The target was a glutaredoxin domain-containing protein from Pseudomonadota. Its binding site lay mainly on helices, bordered by a strand and loops, and mixed hydrophobic side chains with charged ones.

Target sequence: MQVIIYGRDHCASCDKTKLLCQMKSITFQYHNVGTDISVDELRSKVGQRTTSLPQIFLAEGDTIRYVGGYDELRSALQRMH

Starting binder, a minibinder of 82 residues: NNDIFAGAKGPADLALKRIMQRMIRLFQNGEVTERSERRYARELLRFVRRNYDSLSRRMRELAASMFDVFRLTFRDFLAEQQ

Predicted structure:
Amino acid sequence: MQVIIYGRDHCASCDKTKLLCQMKSITFQYHNVGTDISVDELRSKVGQRTTSLPQIFLAEGDTIRYVGGYDELRSALQRMH
Amino acid sequence: NNDIFAGAKGPADLALKRIMQRMIRLFQNGEVTERSERRYARELLRFVRRNYDSLSRRMRELAASMFDVFRLTFRDFLAEQQ
């Protein structure tokens, strides 16, 4: 299992997401919006015109699933035990 | 990159980085209890208050975020014990 994070600098929820992953020993990738991926590319992945940050996906095997933001990730990780 | 501490500069920043890394390792190793997590949160807050003017803005923000994660993790731990 791997977490994929699209975020930016100076983003409290982006920082919380990285910290949560580290504290739970979860491997993650971090992509900086504006440098690693454009805003328009991110909007295409999420399917939304206005996109808050972070935007988080969960990679499990060959499947990539959209999770949402920090709160959605925290809730998803709780349900997994 | 994945290095959340990549902005640490001065001695206060580096000291805070060490504190946070130690706390992260305790969580990873399962060495955190309800009592110890509350103690860690208080320890983190005390360090930031004492060193506020010496900390970079980046490290101040990161510490605040870690404190928020502690509160959410602690709440989740309590829920699992029901």

The binder met the site with its N-terminal loop and its first and third helices. A script chose the swaps, making each set on the running best. Nothing was measured in a laboratory: the structures and outcomes were all computed.

## Design 1: positions 2 and 69

This design changed asparagine 2 to leucine in the loop and valine 69 to phenylalanine in helix 3. Benchmarked against the starting binder, it ranked lower for predicted binding. Leu2 still touched the target's Phe28 but could not make asparagine's hydrogen bond to its backbone. Phe69 stayed on the target's Leu20 and Met23, trading Lys16 for Lys24. Either the lost bond or the bulkier ring may have been responsible.

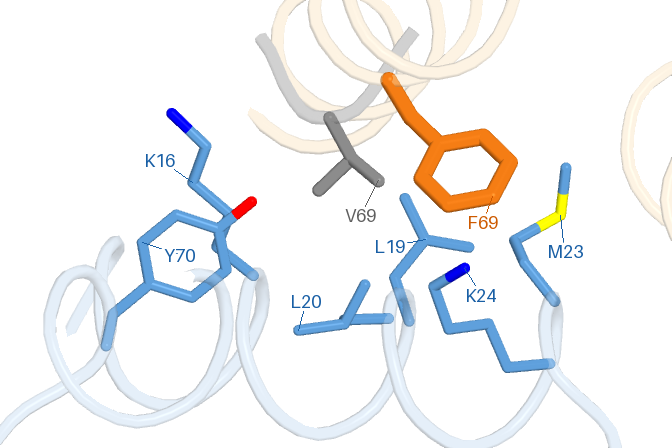
Valine 69 to phenylalanine, with the old side chain gray, the new one orange and target residues, including Lys16, Leu20 and Met23, blue. Each close-up shows one of several predicted models, with close polar atoms joined by dashes; the text follows the consensus of the predictions, so the two can differ.

## Design 2: positions 61, 65, 75 and 80

Four swaps came together in helix 3: glutamate 61 to asparagine, serine 65 to tryptophan, arginine 75 to alanine and glutamate 80 to arginine. The result for predicted complex formation was a large loss. Ser65 had hydrogen-bonded to the backbone of the target's Ala12, whereas Trp65 lay against Ala12, Asp15 and Lys16. Asn61 and Ala75 had no lasting contacts, and Arg80 touched the target's His81. Crowding by tryptophan was a plausible but unisolated cause.

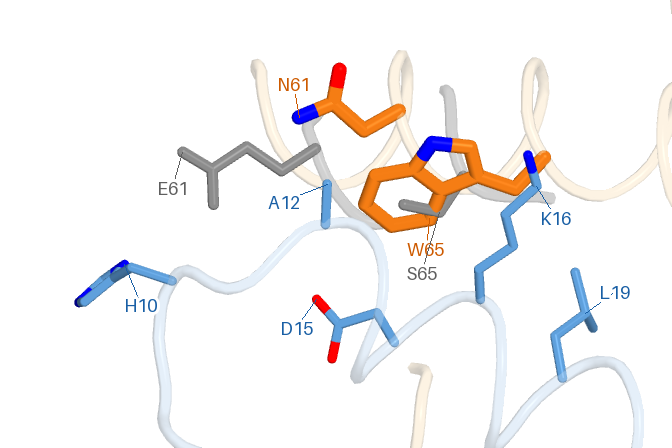
Serine 65 to tryptophan and glutamate 61 to asparagine, near the target's His10, Ala12, Asp15 and Lys16.

## Design 3: positions 27 and 54

Grafting phenylalanine 27 to leucine (helix 1) and serine 54 to arginine (helix 2) onto the starting binder improved its predicted grip. Leu27 rested on the target's Met23 as the ring had, and position 54 stayed clear of the target. Elsewhere, the binder's Asn2 gained a hydrogen bond to the backbone of the target's Tyr30, and Glu61 gained one to the target's His10. The swapped residues' own contacts did not explain the gain. This became the running best.

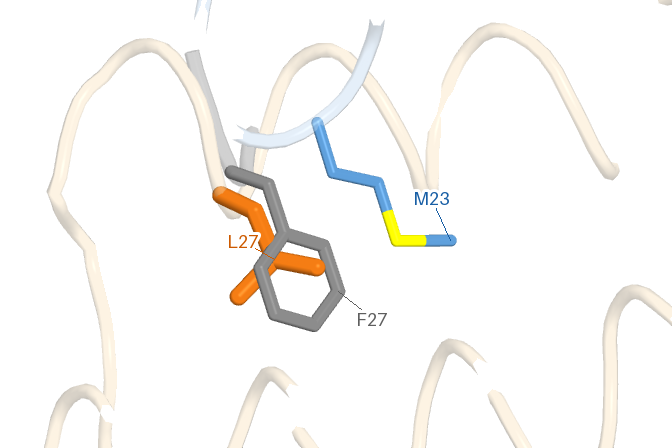
Phenylalanine 27 to leucine, beside the target's Met23.

## Design 4: position 58

Changing arginine 58 to tyrosine, in helix 3, gave a variant whose predicted binding was judged worse. Arg58 had formed a salt bridge with the target's Asp15. Tyrosine hydrogen-bonded to Asp15 and touched Ala12, but the binder shifted and its Asn2 lost hold of the target's strand. A neutral hydrogen bond seemed a poor substitute for paired charges.

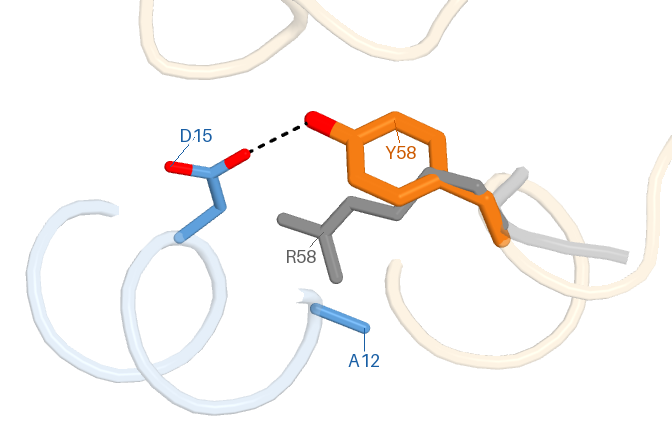
Arginine 58 to tyrosine near the target's Ala12 and Asp15, with the old binder laid onto the new pose.

## Design 5: positions 4, 24, 27 and 70

This design combined isoleucine 4 to phenylalanine in the loop, isoleucine 24 to lysine and leucine 27 to glutamine in helix 1, and phenylalanine 70 to tryptophan in helix 3. It ranked far below the running best for predicted binding, and could not be placed reliably on the target. Ile4 had covered the target's Asp15, Lys18 and Leu19, while the other three surrounded its Met23. Adding polarity and bulk around that hydrophobic side chain probably spoiled the fit.

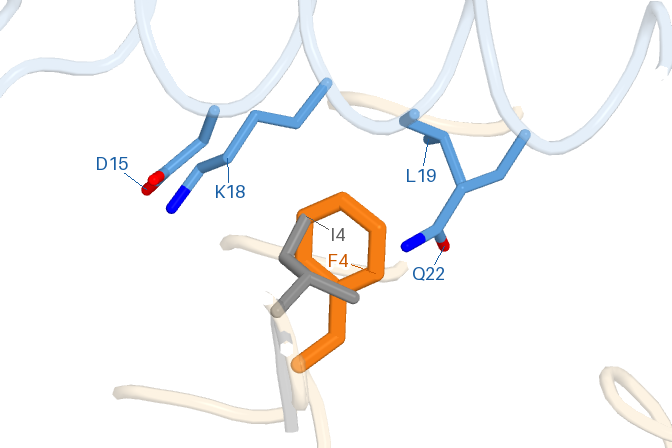
Isoleucine 4 to phenylalanine, by the target's Asp15, Lys18, Leu19 and Gln22.

## Design 6: position 58

Swapping arginine 58 to glutamate brought a large loss in predicted complex formation. The salt bridge to the target's Asp15 vanished, Glu58 found no steady partner, and the binder's Asn2 lost its hydrogen bonds to the strand. Like charges repel, which may be why glutamate fared worse than neutral tyrosine.

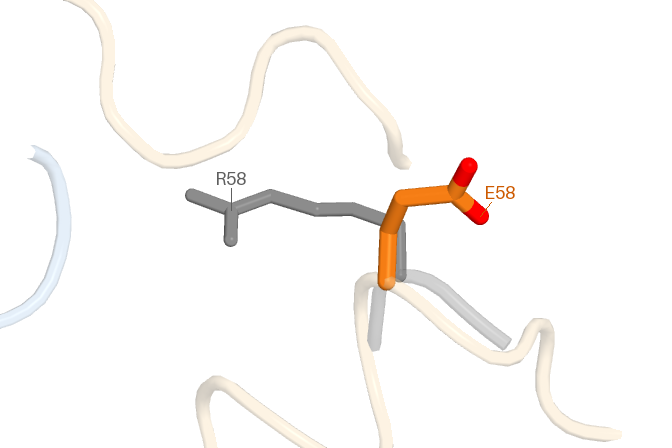
Arginine 58 to glutamate, with the old binder laid onto the new pose and no target residue near enough to draw.

## Design 7: positions 24, 61, 76 and 77

Isoleucine 24 to tyrosine was joined by three swaps in helix 3: glutamate 61 to aspartate, aspartate 76 to histidine and phenylalanine 77 to tyrosine. Together they greatly loosened the predicted grip, leaving no trustworthy pose. Ile24 had sat on the target's Gln22 and Met23, Glu61 had bonded to its His10, and Asp76 had paired with its Arg74; Phe77 only grazed its Lys24. With packing, reach and charge all altered, no single swap could be blamed.

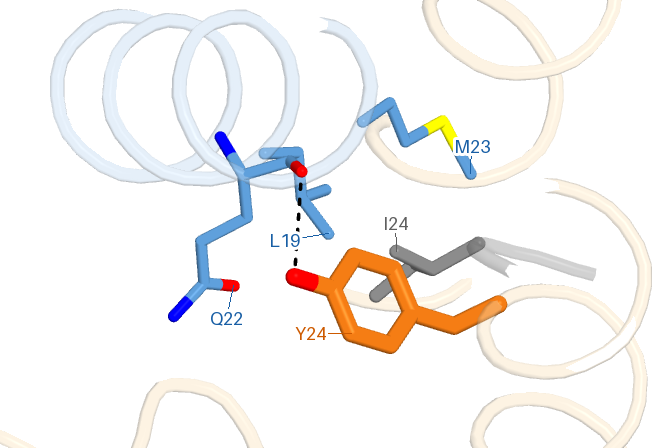
Isoleucine 24 to tyrosine, near the target's Leu19, Gln22 and Met23.

## Design 8: positions 24 and 28

The next variant carried isoleucine 24 to methionine and glutamine 28 to isoleucine, both in helix 1. Its predicted binding was judged far worse. Met24 kept the contacts with the target's Gln22 and Met23. Gln28 had hydrogen-bonded to the Gln22 backbone and leaned on Met23, but Ile28, with no polar group, only brushed them. The binder's hydrogen bonds to the target's Tyr30 and His10 also disappeared.

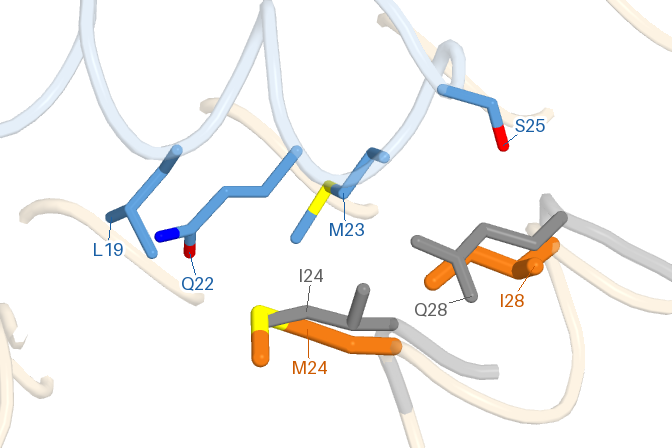
Isoleucine 24 to methionine and glutamine 28 to isoleucine, facing the target's Gln22, Met23 and Ser25.

## Design 9: positions 24 and 62

With isoleucine 24 to leucine and, in helix 3, leucine 62 to asparagine, this design ranked far lower for predicted binding. No dependable placement emerged. Ile24 had rested on the target's Gln22 and Met23, and Leu62 against its Asp15. Leucine branches differently from isoleucine, and asparagine offers less hydrophobic surface than leucine, so either swap could have disturbed the packing.

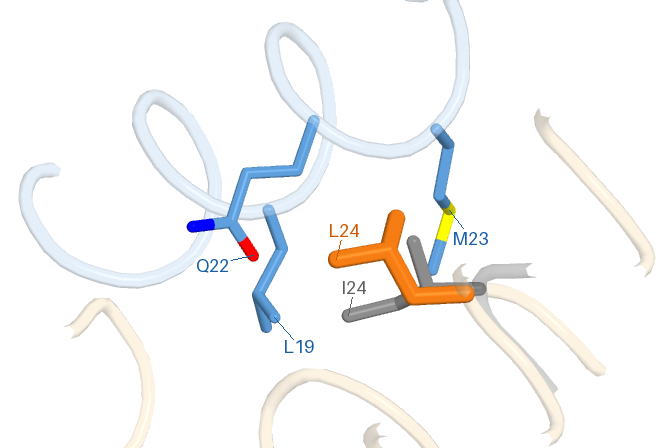
Isoleucine 24 to leucine near the target's Leu19, Gln22 and Met23, with the variant laid onto the earlier pose.

## Design 10: position 28

On its own, glutamine 28 to isoleucine meant a loss in predicted complex formation. The hydrogen bond to the backbone of the target's Gln22 again went missing, along with close contact with Met23, suggesting that a short, branched side chain lacked the reach. The loss was smaller than in design 8, so Met24 had probably added to that one despite keeping its contacts.

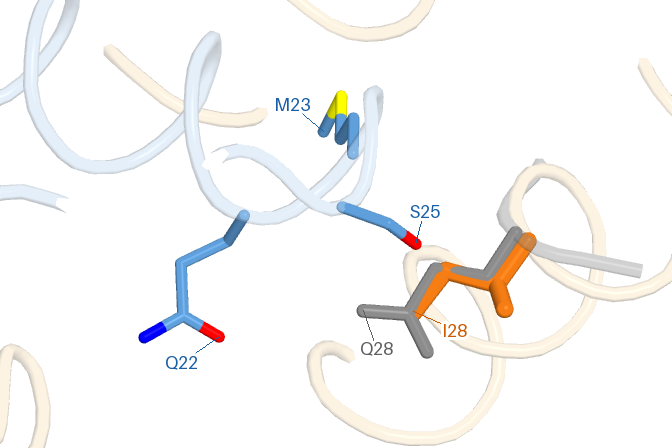
Glutamine 28 to isoleucine, beside the target's Gln22, Met23 and Ser25.

## Design 11: positions 28, 51, 65 and 72

This design grafted on glutamine 28 to arginine, asparagine 51 to histidine in helix 2, and serine 65 to alanine and leucine 72 to aspartate in helix 3. The predicted grip improved. Leu72 had scarcely reached the target's Tyr70 and Arg74, whereas Asp72 hydrogen-bonded to the first and formed a salt bridge with the second. Ala65 kept serine's contact with the target's Lys16 and added Asp15. Arg28 stayed on the target's Met23, here without the backbone hydrogen bond, and position 51 remained off the interface. Asp72 offered the likeliest explanation, though it was not tested alone. All four swaps entered the running best.

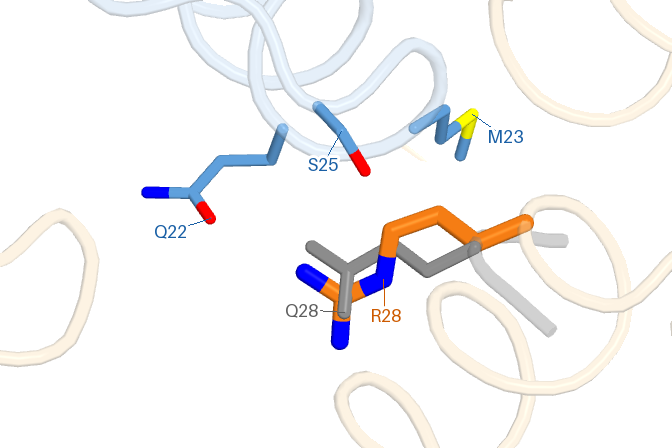
Glutamine 28 to arginine, beside the target's Gln22, Met23 and Ser25.

## Design 12: position 80

Changing glutamate 80 to arginine, near the end of helix 3, gave predicted binding that was judged about equivalent. The salt bridge with the target's Lys24 was lost, but arginine hydrogen-bonded to the backbone of its Gln78 and still touched His81. The exchange apparently balanced out, and the running best kept glutamate.

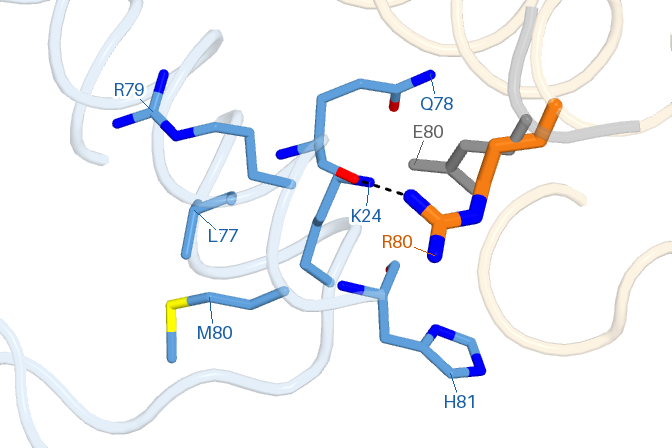
Glutamate 80 to arginine, near the target's Lys24, Gln78 and His81.

## Design 13: position 69

Benchmarked against the running best, the valine 69 to alanine variant ranked higher for predicted binding. Valine had touched the target's Lys16, Leu19, Leu20, Met23 and Tyr70; alanine kept only Lys16 and Leu19. Its neighbors on the binder gained, however: Leu62 reached the target's Leu19, Thr73 its Leu20 and Asp72 the body of its Tyr70. A smaller side chain may have let helix 3 settle more snugly, consistent with the loss when phenylalanine was present. This became the running best.

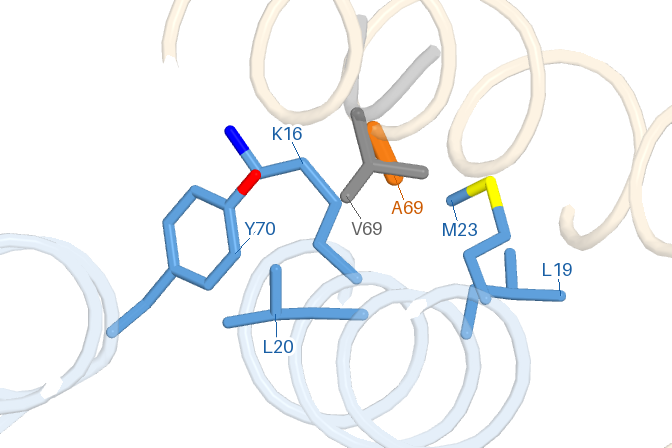
Valine 69 to alanine, among the target's Lys16, Leu19, Leu20, Met23 and Tyr70.

## Design 14: positions 76 and 80

Aspartate 76 to tryptophan with glutamate 80 to alanine produced a loss in predicted complex formation. The two acids had formed salt bridges with the target's Arg74 and Lys24, respectively. Trp76 spread over the target's Lys24, Leu77, Gln78 and His81, while Ala80 lost contact, and the binder's Asp72 also lost its bridge to Arg74. Broad packing apparently did not replace charge pairing on this basic patch.

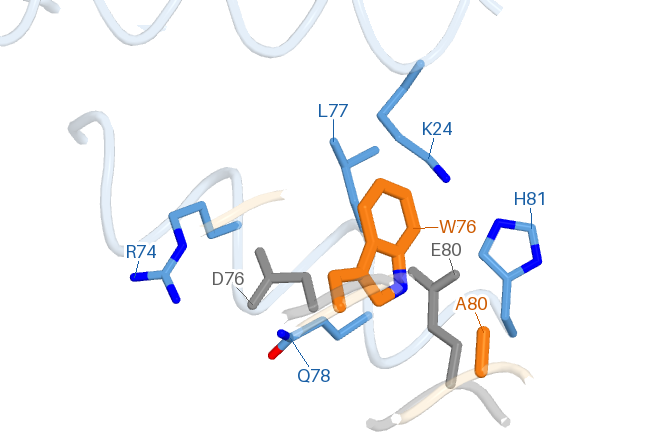
Aspartate 76 to tryptophan and glutamate 80 to alanine, near the target's Lys24, Arg74, Gln78 and His81.

## Design 15: positions 62 and 69

Grafting leucine 62 to isoleucine and alanine 69 to lysine onto the running best sharply loosened its predicted grip, and the binding arrangement became uncertain. Leu62 had lain on the target's Asp15 and Leu19, and Ala69 on its Lys16 and Leu19. A long, positive side chain probably fitted badly beside Lys16, although isoleucine's different branching may have contributed.

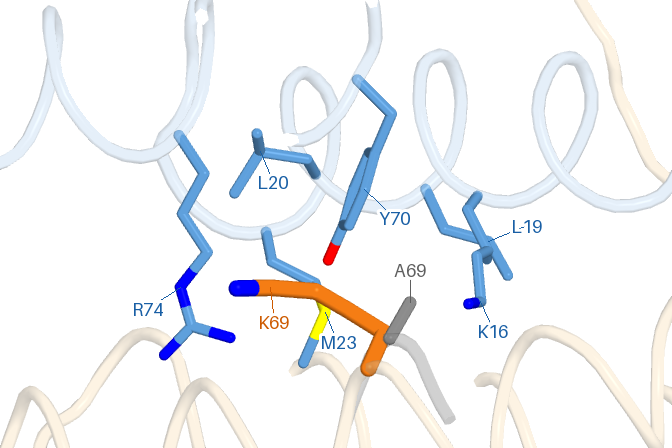
Alanine 69 to lysine, among the target's Lys16, Leu19, Leu20 and Met23.

## Design 16: position 68

For aspartate 68 to glycine, in helix 3, predicted binding was judged about the same. Asp68 had leaned on the target's Lys16 without forming a salt bridge, and glycine hardly touched it. That contact seemed to matter little, and the swap was not carried forward.

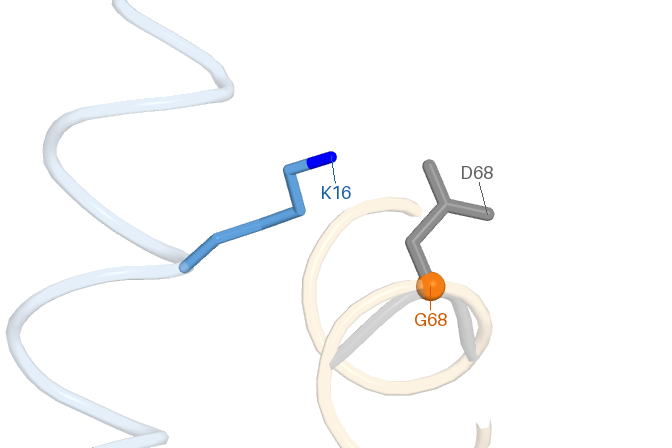
Aspartate 68 to glycine, beside the target's Lys16.

## Design 17: position 58

The arginine 58 to isoleucine variant ranked far below the running best for predicted binding. Isoleucine only skimmed the target's Asp15, where arginine had made its salt bridge. The binder shifted, losing the hydrogen bonds from its Asn2 and Arg28 to the target's backbone. As with tyrosine and glutamate, removing the positive charge appeared to unseat the wider interface.

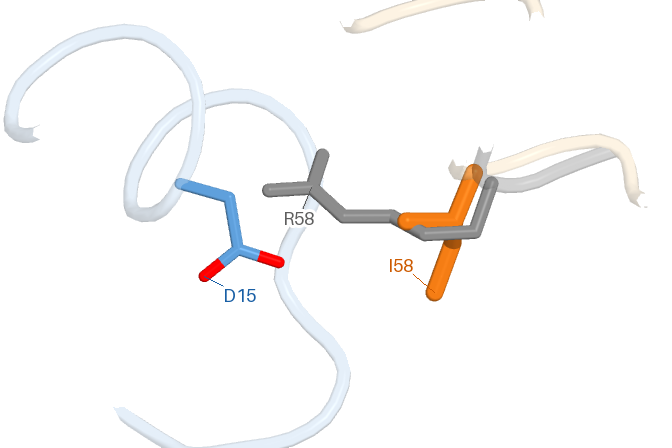
Arginine 58 to isoleucine near the target's Asp15, with the old binder laid onto the new pose.

## What the predictions favored

The best overall was design 13, which ranked far above the start for predicted binding and had a confidently modelled interface. It carried Leu27, Arg28, His51, Arg54, Ala65, Ala69 and Asp72.

Final sequence: NNDIFAGAKGPADLALKRIMQRMIRLLRNGEVTERSERRYARELLRFVRRHYDRLSRRMRELAAAMFDAFRDTFRDFLAEQQ

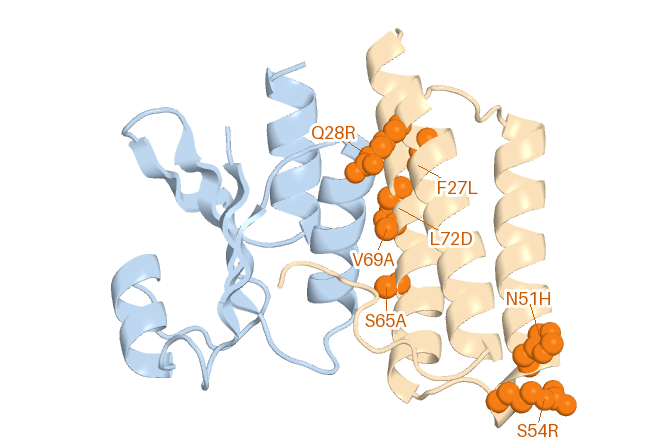
The final complex, with the target pale blue, the binder pale orange and side chains that differ from the start as orange spheres.

The predictions favored a hydrophobic center on the target's Leu19 and Met23, covered by the binder's Ile4, Ile24, Leu27, Leu62, Met66 and Phe70. Helix 3 did best with a small side chain at 69, and probably at 65.

Around that center, they favored matched charges: arginine at binder position 58 for the target's Asp15, and aspartates at 72 and 76 for its Arg74. Hydrogen bond donors suited the edges, with the binder's Asn2 reaching the backbone of the target's Phe28, and Arg28, in the final model, reaching the Gln22 backbone and Ser25. Binder positions 68 and 80 each tolerated a substitution.

The clearest things to avoid were losing the positive charge at 58 and putting isoleucine at 28. On the weaker evidence of combined swaps, the predictions also disfavored bulk at 65 or 69 and replacing Ile24, Leu62 or Asp76.